# Fitting a minibinder to an iron-containing redox enzyme family protein

How does a small helical binder hold on to a surface that mixes oily, polar and charged groups? This site on an iron-containing redox enzyme family protein offered leucines to cover, amides to hydrogen-bond with and charges to pair, and burying a polar group without a partner generally costs energy. The structures and binding effects described here were all computed, not measured.

Target sequence: MQNTLEILSSSESPSLTKKQPALPNYEAADRQFVNLLEVEDLDKTVAAKPLLVSDFESAIAYALQAAYQQEPGDEAAHRFLQRVLYRINRLNLFWYDDLRRYNNERSHYLRSVRDRIESPWQQWESAQIDVAALQNIEDVKQALRDRAAADVDPELTEIDRYLREQMTEEGYKHLLAIASFDGLVEASRVSRIIGGAGNEIQSTLTRVLIEEYGGGRLARKHSTFFAQMLAEFGMNTEPEAYFDLVPWQVLASINHNFLLTERKRHFLRYNGGLTYFEVAGPVAYRNYLAAAQRLGLSQAAMGYWELHIREDERHGRWMLDEVAIPLVDRYPQEAWELVLGYDQEKSIGDRAGLAVVRSIQAAEQN

Starting 69-residue binder: MVSRRRFLDLLDEVERMLLNRDSDDDEDFIEEFVKIYRRMARTDEDDDEIDEDLWEDLRRLYRKIIESS

This is the structural model for those sequences.
């Protein structure tokens, strides 16, 4: 069937009203999912009361088509799906919440919702990368070295210059609100892959984690520095306080990392992506530090960036030389997956970075 | 007319009651809730207000559930 959409679009929508599929009300569907998550036994409730999830499931089905089967994908659909995924994935984090909020941590219904979204989402993400080209790389070690060398100190883009030279204090606070969504929980996903890893790789990953956790000293924990930046502006320091401000592209990056760290099958993809993150992270942090210095902000308002610039340079070398490269030797047939993880982290990260800048600029316009 | 926010807040309350109850009468309440939910879902998301008839139907359902417990 050639161009089914052209056929449907050329037939007049007759305003016959109730015969056409209604657009989902994503706000209402998101609220329904929140209510479902708070039920004592979700699997039992859904089995007994299937009508109470029918419209939520229809909204998912519609959103999957609108986000992943259209060009360009519908922004509201992307947002709805990534928020649903995050609300499931965050059950892997513990905030000293009411323990009853974790009653459904192992729900089969939640797993089925996650799997139903993740499969077409990951196919869509993979289509953004030439996976066949990556599978044909002859020298994976050299491909990784070349990528890292190019990403450690790239030429500044217009976005980089905007952040350094033009972003206002209002823009900086907006950046902190969005970035807090990851900065207050930093390294928690790394901690999930260390258990059960091989001794050599485990040792290096542990060194990265220990530095993120301040060597076990709360005052030096990286998330403590992020909280200090927020507090300097009187901003909310509770994890997830700014969830509604977070662009779906940022949530997709976070959810991608949850997916990779929950499955040992993706150990190579995760460690490839973490290599990119540690190699390239200082570039972004230098932008934010430069902005804070230009704005004359206090040391407390910028200390998180300074700390990471120093530490991530060596973390990038550790990840490349002591994790990614040795994994090529360990898994020669699957080693291309390290490059896939690297390139996906970069591509998804660039998309998220653009969305953050657009959100900052919108906030600066009031 | 009632604000969309106020309508959605009561809709959530009714849904939470139906999710957490275990009563033979709830099948009819659930069907009534789903009809009200679908009427709301077809309204314009950009409209800050909800029709009074829909609001009254929701309030009536809420009272029925409360009185049945």
């Amino acid at each position: 069937m050639q161009n089914t959409l052209e056929i449907l679009s050329s037939s007049e929508s007759p305003s016959l009203t109730k015969k056409q599929p209604a657009l989902p009300n994503y706000e209402a569907a998101d609220r329904q999912f929140v209510n479902l998550l708070e039920v004592e036994d979700l699997d039992k409730t859904v089995a007994a009361k299937p009508l109470l999830v029918s419209d939520f499931e229809s909204a998912i089905a519609y959103a999957l088509q609108a986000a992943y089967q259209q060009e360009p994908g519908d922004e509201a659909a992307h947002r709805f799906l990534q928020r649903v995924l995050y609300r499931i994935n965050r059950l892997n984090l513990f905030w000293y919440d009411d323990l009853r909020r974790y009653n459904n941590e192992r729900s089969h219904y939640l797993r089925s919702v996650r799997d139903r979204i993740e499969s077409p989402w990951q196919q869509w993400e993979s289509a953004q990368i030439d996976v066949a080209a990556l599978q044909n790389i002859e020298d994976v070690k050299q491909a990784l070295r070349d990528r890292a060398a190019a990403d450690v100190d790239p030429e500044l883009t217009e976005i980089d210059r905007y952040l350094r030279e033009q972003m206002t204090e209002e823009g900086y606070k907006h950046l902190l609100a969005i970035a807090s969504f990851d900065g207050l929980v930093e390294a928690s996903r790394v901690s999930r892959i260390i258990g059960g890893a091989g001794n050599e790789i485990q040792s290096t990953l542990t060194r990265v984690l220990i530095e993120e956790y301040g060597g076990g000293r709360l005052a030096r924990k990286h998330s403590t520095f992020f909280a200090q930046m927020l507090a300097e502006f009187g901003m909310n320091t509770e994890p997830e306080a700014y969830f509604d401000l977070v662009p779906w592209q940022v949530l997709a990056s976070i959810n991608h990392n949850f997916l990779l760290t929950e499955r040992k099958r993706h150990f190579l993809r995760y460690n490839g992506g973490l290599t990119y993150f540690e190699v390239a992270g200082p570039v972004a942090y230098r932008n934010y530090l430069a902005a804070a210095q230009r704005l004359g902000l206090s040391q407390a308002a910028m200390g998180y960036w300074e700390l990471h610039i120093r530490e991530d340079e060596r973390h990038g070398r550790w990840m490349l030389d002591e994790v990614a490269i040795p994994l090529v030797d360990r898994y020669p047939q699957e080693a291309w997956e390290l490059v896939l993880g690297y390139d996906q982290e970069k591509s998804i990260g660039d998309r998220a970075g653009l969305a953050v800048v657009r959100s900052i600029q919108a906030a600066e316009q009031n | 007319m009632v604000s969309r926010r106020r309508f959605l807040d009561l809709l959530d309350e009714v849904e939470r009651m139906l999710l957490n109850r275990d009563s033979d009468d709830d099948e009819d309440f659930i069907e009534e809730f789903v009809k009200i939910y679908r009427r709301m879902a077809r309204t314009d998301e950009d409209d800050d207000e909800i029709d009074e008839d829909l609001w009254e139907d929701l309030r009536r359902l809420y009272r029925k559930i409360i009185e049945s417990s």

The binder faced the site with its first two helices. Each mutant was compared with the working design, meaning the best so far, and all substitutions were in the binder.

## 1. L8E

Leu8, in the first helix, lay against target Arg31. With glutamate there, predicted binding was essentially unchanged, and the starting design stayed. Glu8 formed a salt bridge to Arg31 while binder Asp9 lost its own, so one ion pair probably just replaced another.

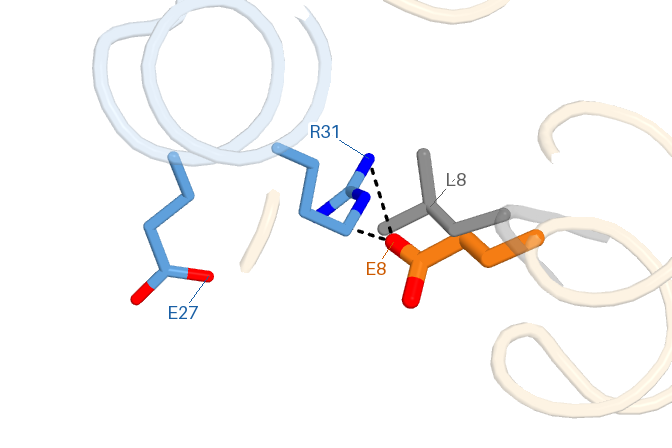
L8E near target Glu27 and Arg31, with the old side chain gray, the new one orange and target residues blue. Dashes in these pictures mark polar contacts in a single prediction; some don't hold up in repeat predictions, and the text doesn't count them.

## 2. L19R, R21K, Y37I

Leu19 nestled among target Asn35, Leu36, Val39 and Leu52, and both it and loop residue Arg21 made backbone hydrogen bonds to target Lys49. Tyr37, in the second helix, touched target Ala28 and Asp55 and hydrogen-bonded to Gln32.

This mutant was predicted to impair binding severely. It could not be placed reliably on the target. A charge in Leu19's greasy niche was a plausible cause, but no substitution was tested alone.

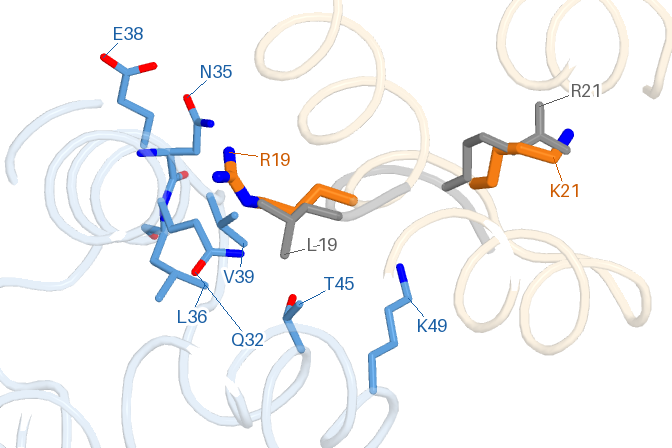
L19R and R21K overlaid on the earlier design's pose, near target Asn35, Leu36, Val39 and Lys49.

## 3. E15H, K35V, M40Y

Glu15, in the first helix, hydrogen-bonded to target Gln32 and Asn35. In the second, Lys35 had no lasting target contact and Met40 touched target Ala28.

The modelled interface improved, and this became the working design. His15 kept a hydrogen bond to Asn35, rested against Gln32 and target Leu52, and bonded to the Leu52 backbone. Tyr40 still touched Ala28, and Val35 stayed clear. A polar ring may have suited this mixed patch, though the credit could not be divided.

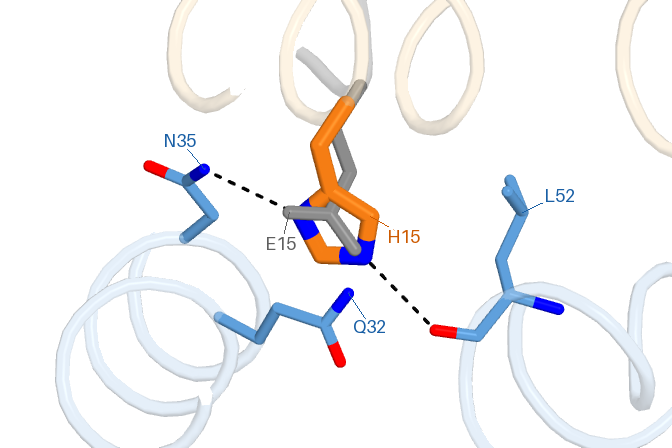
E15H beside target Gln32, Asn35 and Leu52.

## 4. L19F

Leu19 filled the niche formed by target Asn35, Leu36, Val39 and Leu52. The modelled interaction became much weaker with phenylalanine. The ring kept those neighbors and reached target Thr45, but farther along the helix binder Leu8 and Asp9 lost contacts. The extra bulk may have nudged the helix out of place.

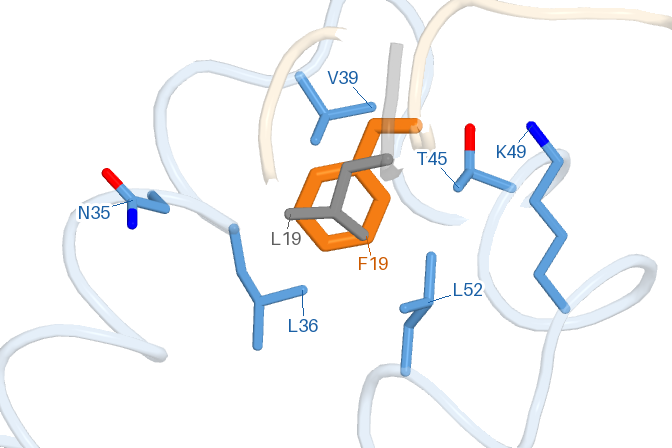
L19F among target Asn35, Leu36, Val39, Thr45 and Leu52.

## 5. I30L, Y37S, R42H

Ile30, in the second helix, touched target Lys49, Leu51 and Leu52. Tyr37 covered target Ala28, Gln32 and Asp55 and bonded to the Ala29 backbone, while Arg42 had no regular partner.

Predicted binding was reduced. Leu30 kept the same neighbors, His42 reached target Ala22, and Ser37 hydrogen-bonded to Gln32 and Asp55. Those bonds may not have repaid the loss of the ring's packing, although the other substitutions could have contributed.

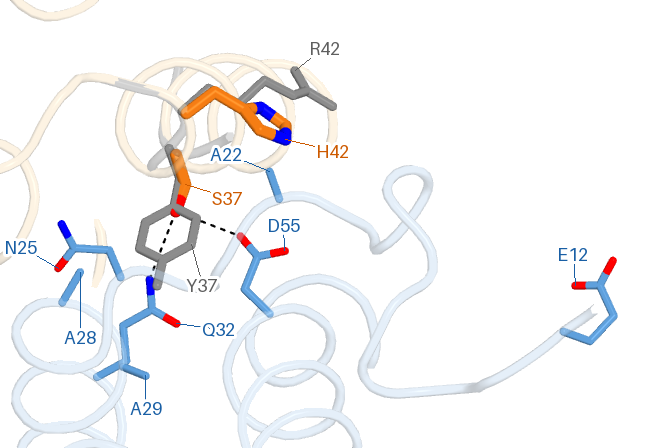
Y37S and R42H near target Ala22, Ala28, Gln32 and Asp55.

## 6. D9A

Asp9, in the first helix, formed a salt bridge with target Arg31. Alanine was predicted to diminish binding. It made no lasting target contact, suggesting that the ion pair had been useful.

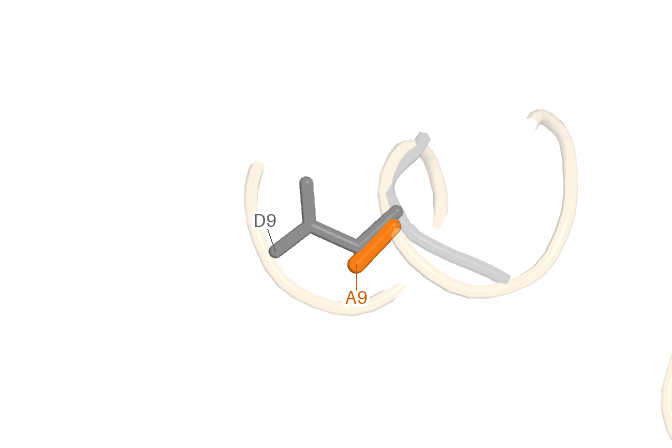
D9A with the old binder overlaid on the new pose, where no target residue was close enough to draw.

## 7. L8G

In the working design, Leu8 touched target Glu27, Ala28 and Arg31. Removing its side chain left the modelled interaction about as strong, and the leucine stayed. Gly8 only grazed Arg31. As with glutamate, the result suggested that packing here added little.

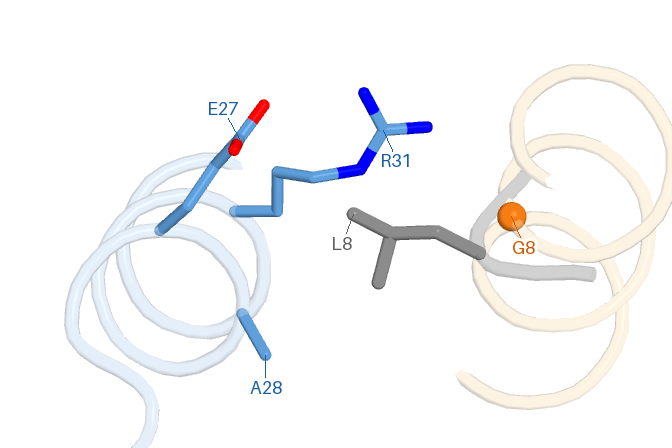
L8G opposite target Glu27, Ala28 and Arg31.

## 8. R5Y, R21L, R38F

Arg5, in the first helix, had no persistent target contact. Arg21 bonded through its backbone to target Lys49, and Arg38, in the second helix, paired with target Asp55.

The modelled interface deteriorated sharply. Tyr5 brushed target Glu27, Leu21 kept the backbone bond, and Phe38 lost hold of Asp55. The missing salt bridge was a likely contributor, though its effect was not isolated.

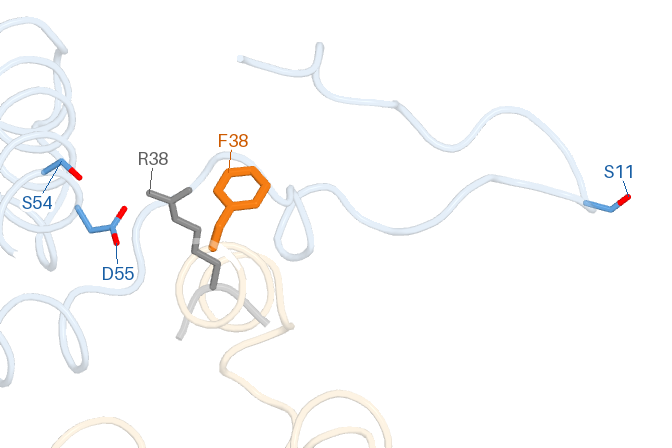
R38F near target Ser54 and Asp55.

## 9. R4S

Arg4, early in the first helix, only skimmed target Asn25. Predicted binding fell with serine, which had no regular contact. Losing so faint a touch did not readily explain the drop.

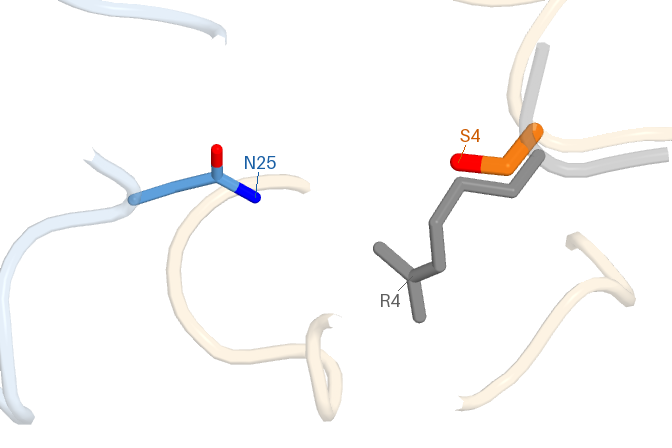
R4S near target Asn25.

## 10. V34L

Val34, in the second helix, rested on target Leu51. Leucine was predicted to impair binding. It still touched Leu51, but binder His15 lost its packing and hydrogen bond with target Leu52. The longer side chain perhaps disturbed the neighboring fit.

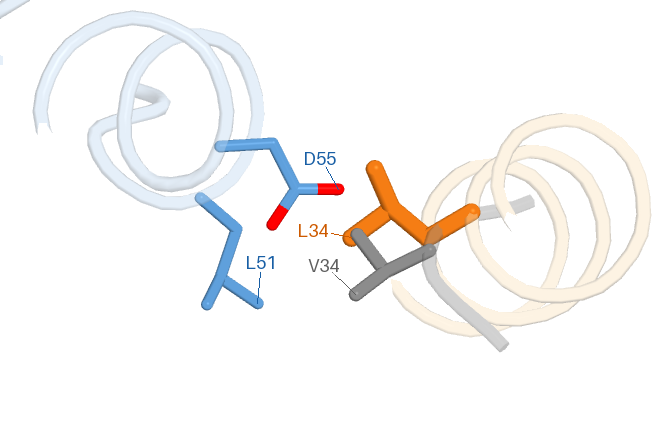
V34L beside target Leu51 and Asp55.

## 11. H15Y

His15 lay against target Gln32 and Leu52 and hydrogen-bonded to Asn35 and the Leu52 backbone. Tyrosine made no appreciable difference to predicted binding, so histidine remained. Tyr15 kept the bond to Leu52, lost the one to Asn35, and added packing against target Asn35 and Leu36, possibly an even trade.

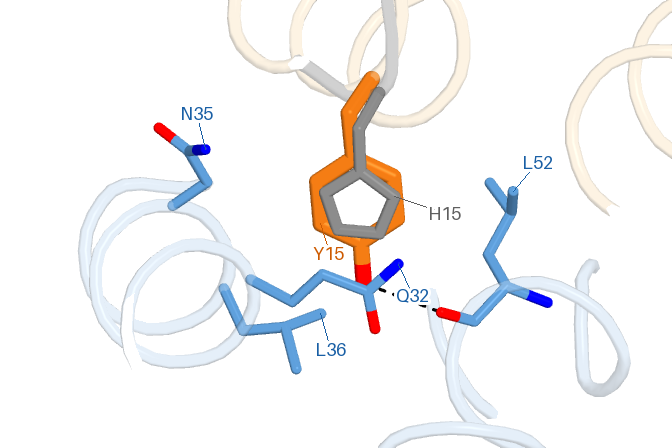
H15Y among target Gln32, Asn35, Leu36 and Leu52.

## 12. H15F

Phenylalanine replaced the same histidine, which had bridged target Asn35 and Leu52. The modelled interface held level, and His15 was retained. Phe15 touched target Gln32, Asn35, Leu36 and Leu52 without hydrogen bonds. Since all three rings fared alike, covering this patch seemed to matter more than any particular bond.

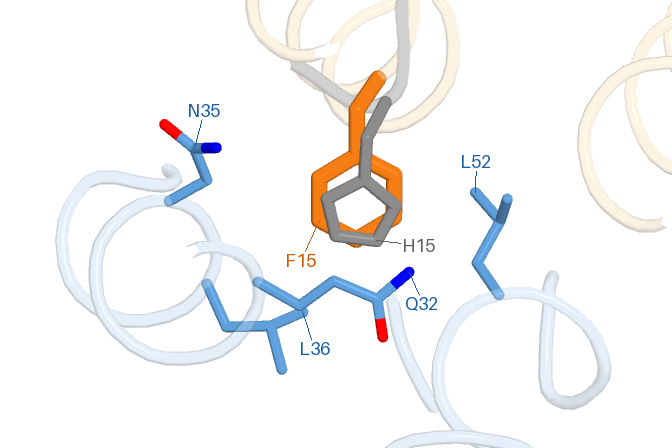
H15F against target Gln32, Asn35, Leu36 and Leu52.

## 13. D12Y, L19I, R38H

Asp12, in the first helix, touched target Arg31 and made a backbone hydrogen bond with Asn35. Leu19 occupied its niche by target Leu36 and Val39, and Arg38 paired with target Asp55.

Predicted binding was greatly reduced, and no dependable pose emerged. Removing charges near Arg31 and Asp55 or reshaping residue 19 could each have been responsible.

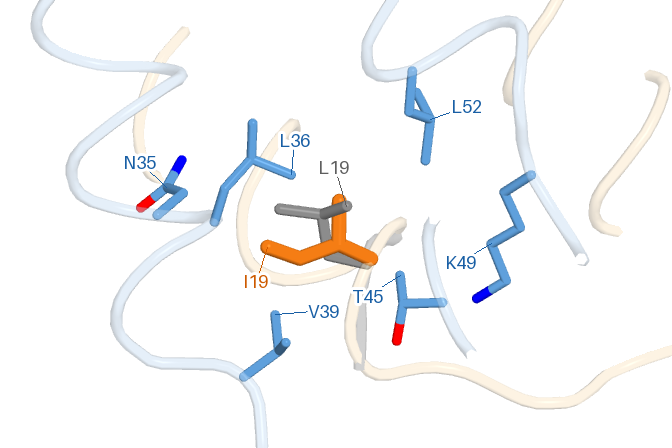
L19I near target Asn35, Leu36, Val39 and Leu52.

## 14. F33Y

Phe33, in the second helix, leaned on target Leu52. Tyrosine was predicted to boost binding, and this mutant became the working design. Tyr33 preserved the Leu52 contact and added a hydrogen bond to target Gln32. The hydroxyl probably helped because it found a partner without sacrificing the ring's packing.

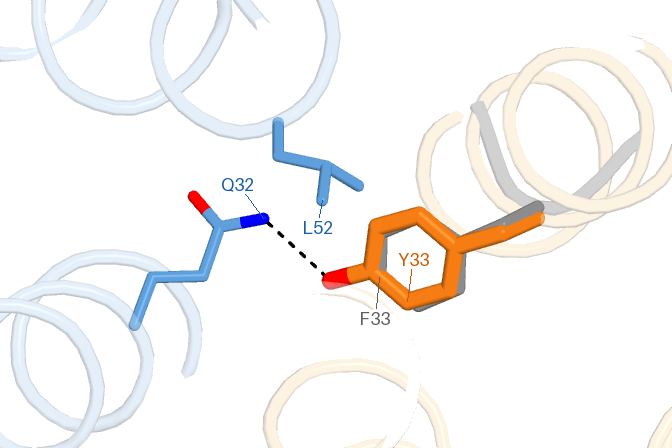
F33Y beside target Gln32 and Leu52.

## 15. N20V, R39A, D46A

Asn20, ending the first helix, lightly brushed target Val39, Glu40 and Lys49. Arg39, in the second helix, and Asp46, in a loop, had no lasting target contacts.

Predicted binding was about the same, and the substitutions were not kept. Val20 grazed Lys49 and both alanines stayed clear, consistent with peripheral positions.

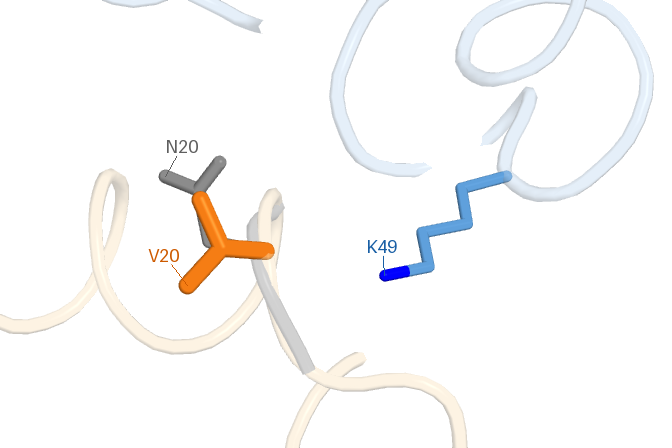
N20V near target Lys49, with the old binder overlaid on the new pose.

## What the predictions favored

The best design overall was mutant 14, carrying E15H, F33Y, K35V and M40Y. Its interface was modelled with confidence, and its predicted binding was far better than at the start.

Final binder: MVSRRRFLDLLDEVHRMLLNRDSDDDEDFIEEYVVIYRRYARTDEDDDEIDEDLWEDLRRLYRKIIESS

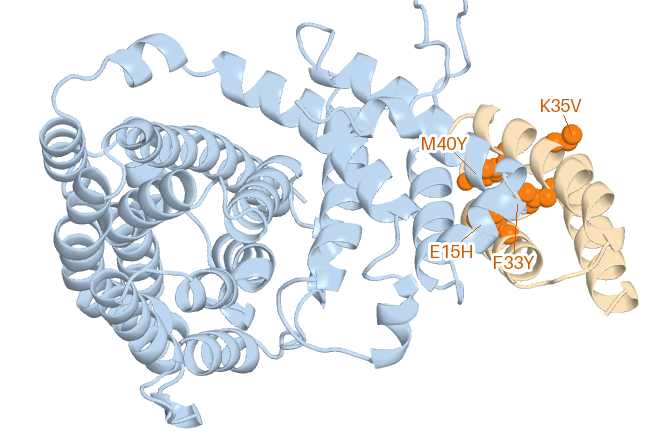
The final complex, with the target pale blue, the binder pale orange and side chains that differ from the start as orange spheres.

The predictions favored snug hydrophobic cover for target Leu36, Val39, Leu51 and Leu52, supplied by binder Leu19, Ile30 and Val34. Around target Gln32, they favored aromatic rings: histidine, tyrosine or phenylalanine at binder position 15, tyrosine at 33 and, less certainly, tyrosine at 37.

They also favored complementary charges, with binder Asp9 facing target Arg31 and, on evidence from combined substitutions only, Asp12 beside it and Arg38 facing target Asp55. Binder position 8 was tolerant, as were 20, 39 and 46 when changed together. The changes to avoid were extra bulk at 19 or 34, loss of the salt bridges without a replacement and, for unclear reasons, serine in place of Arg4.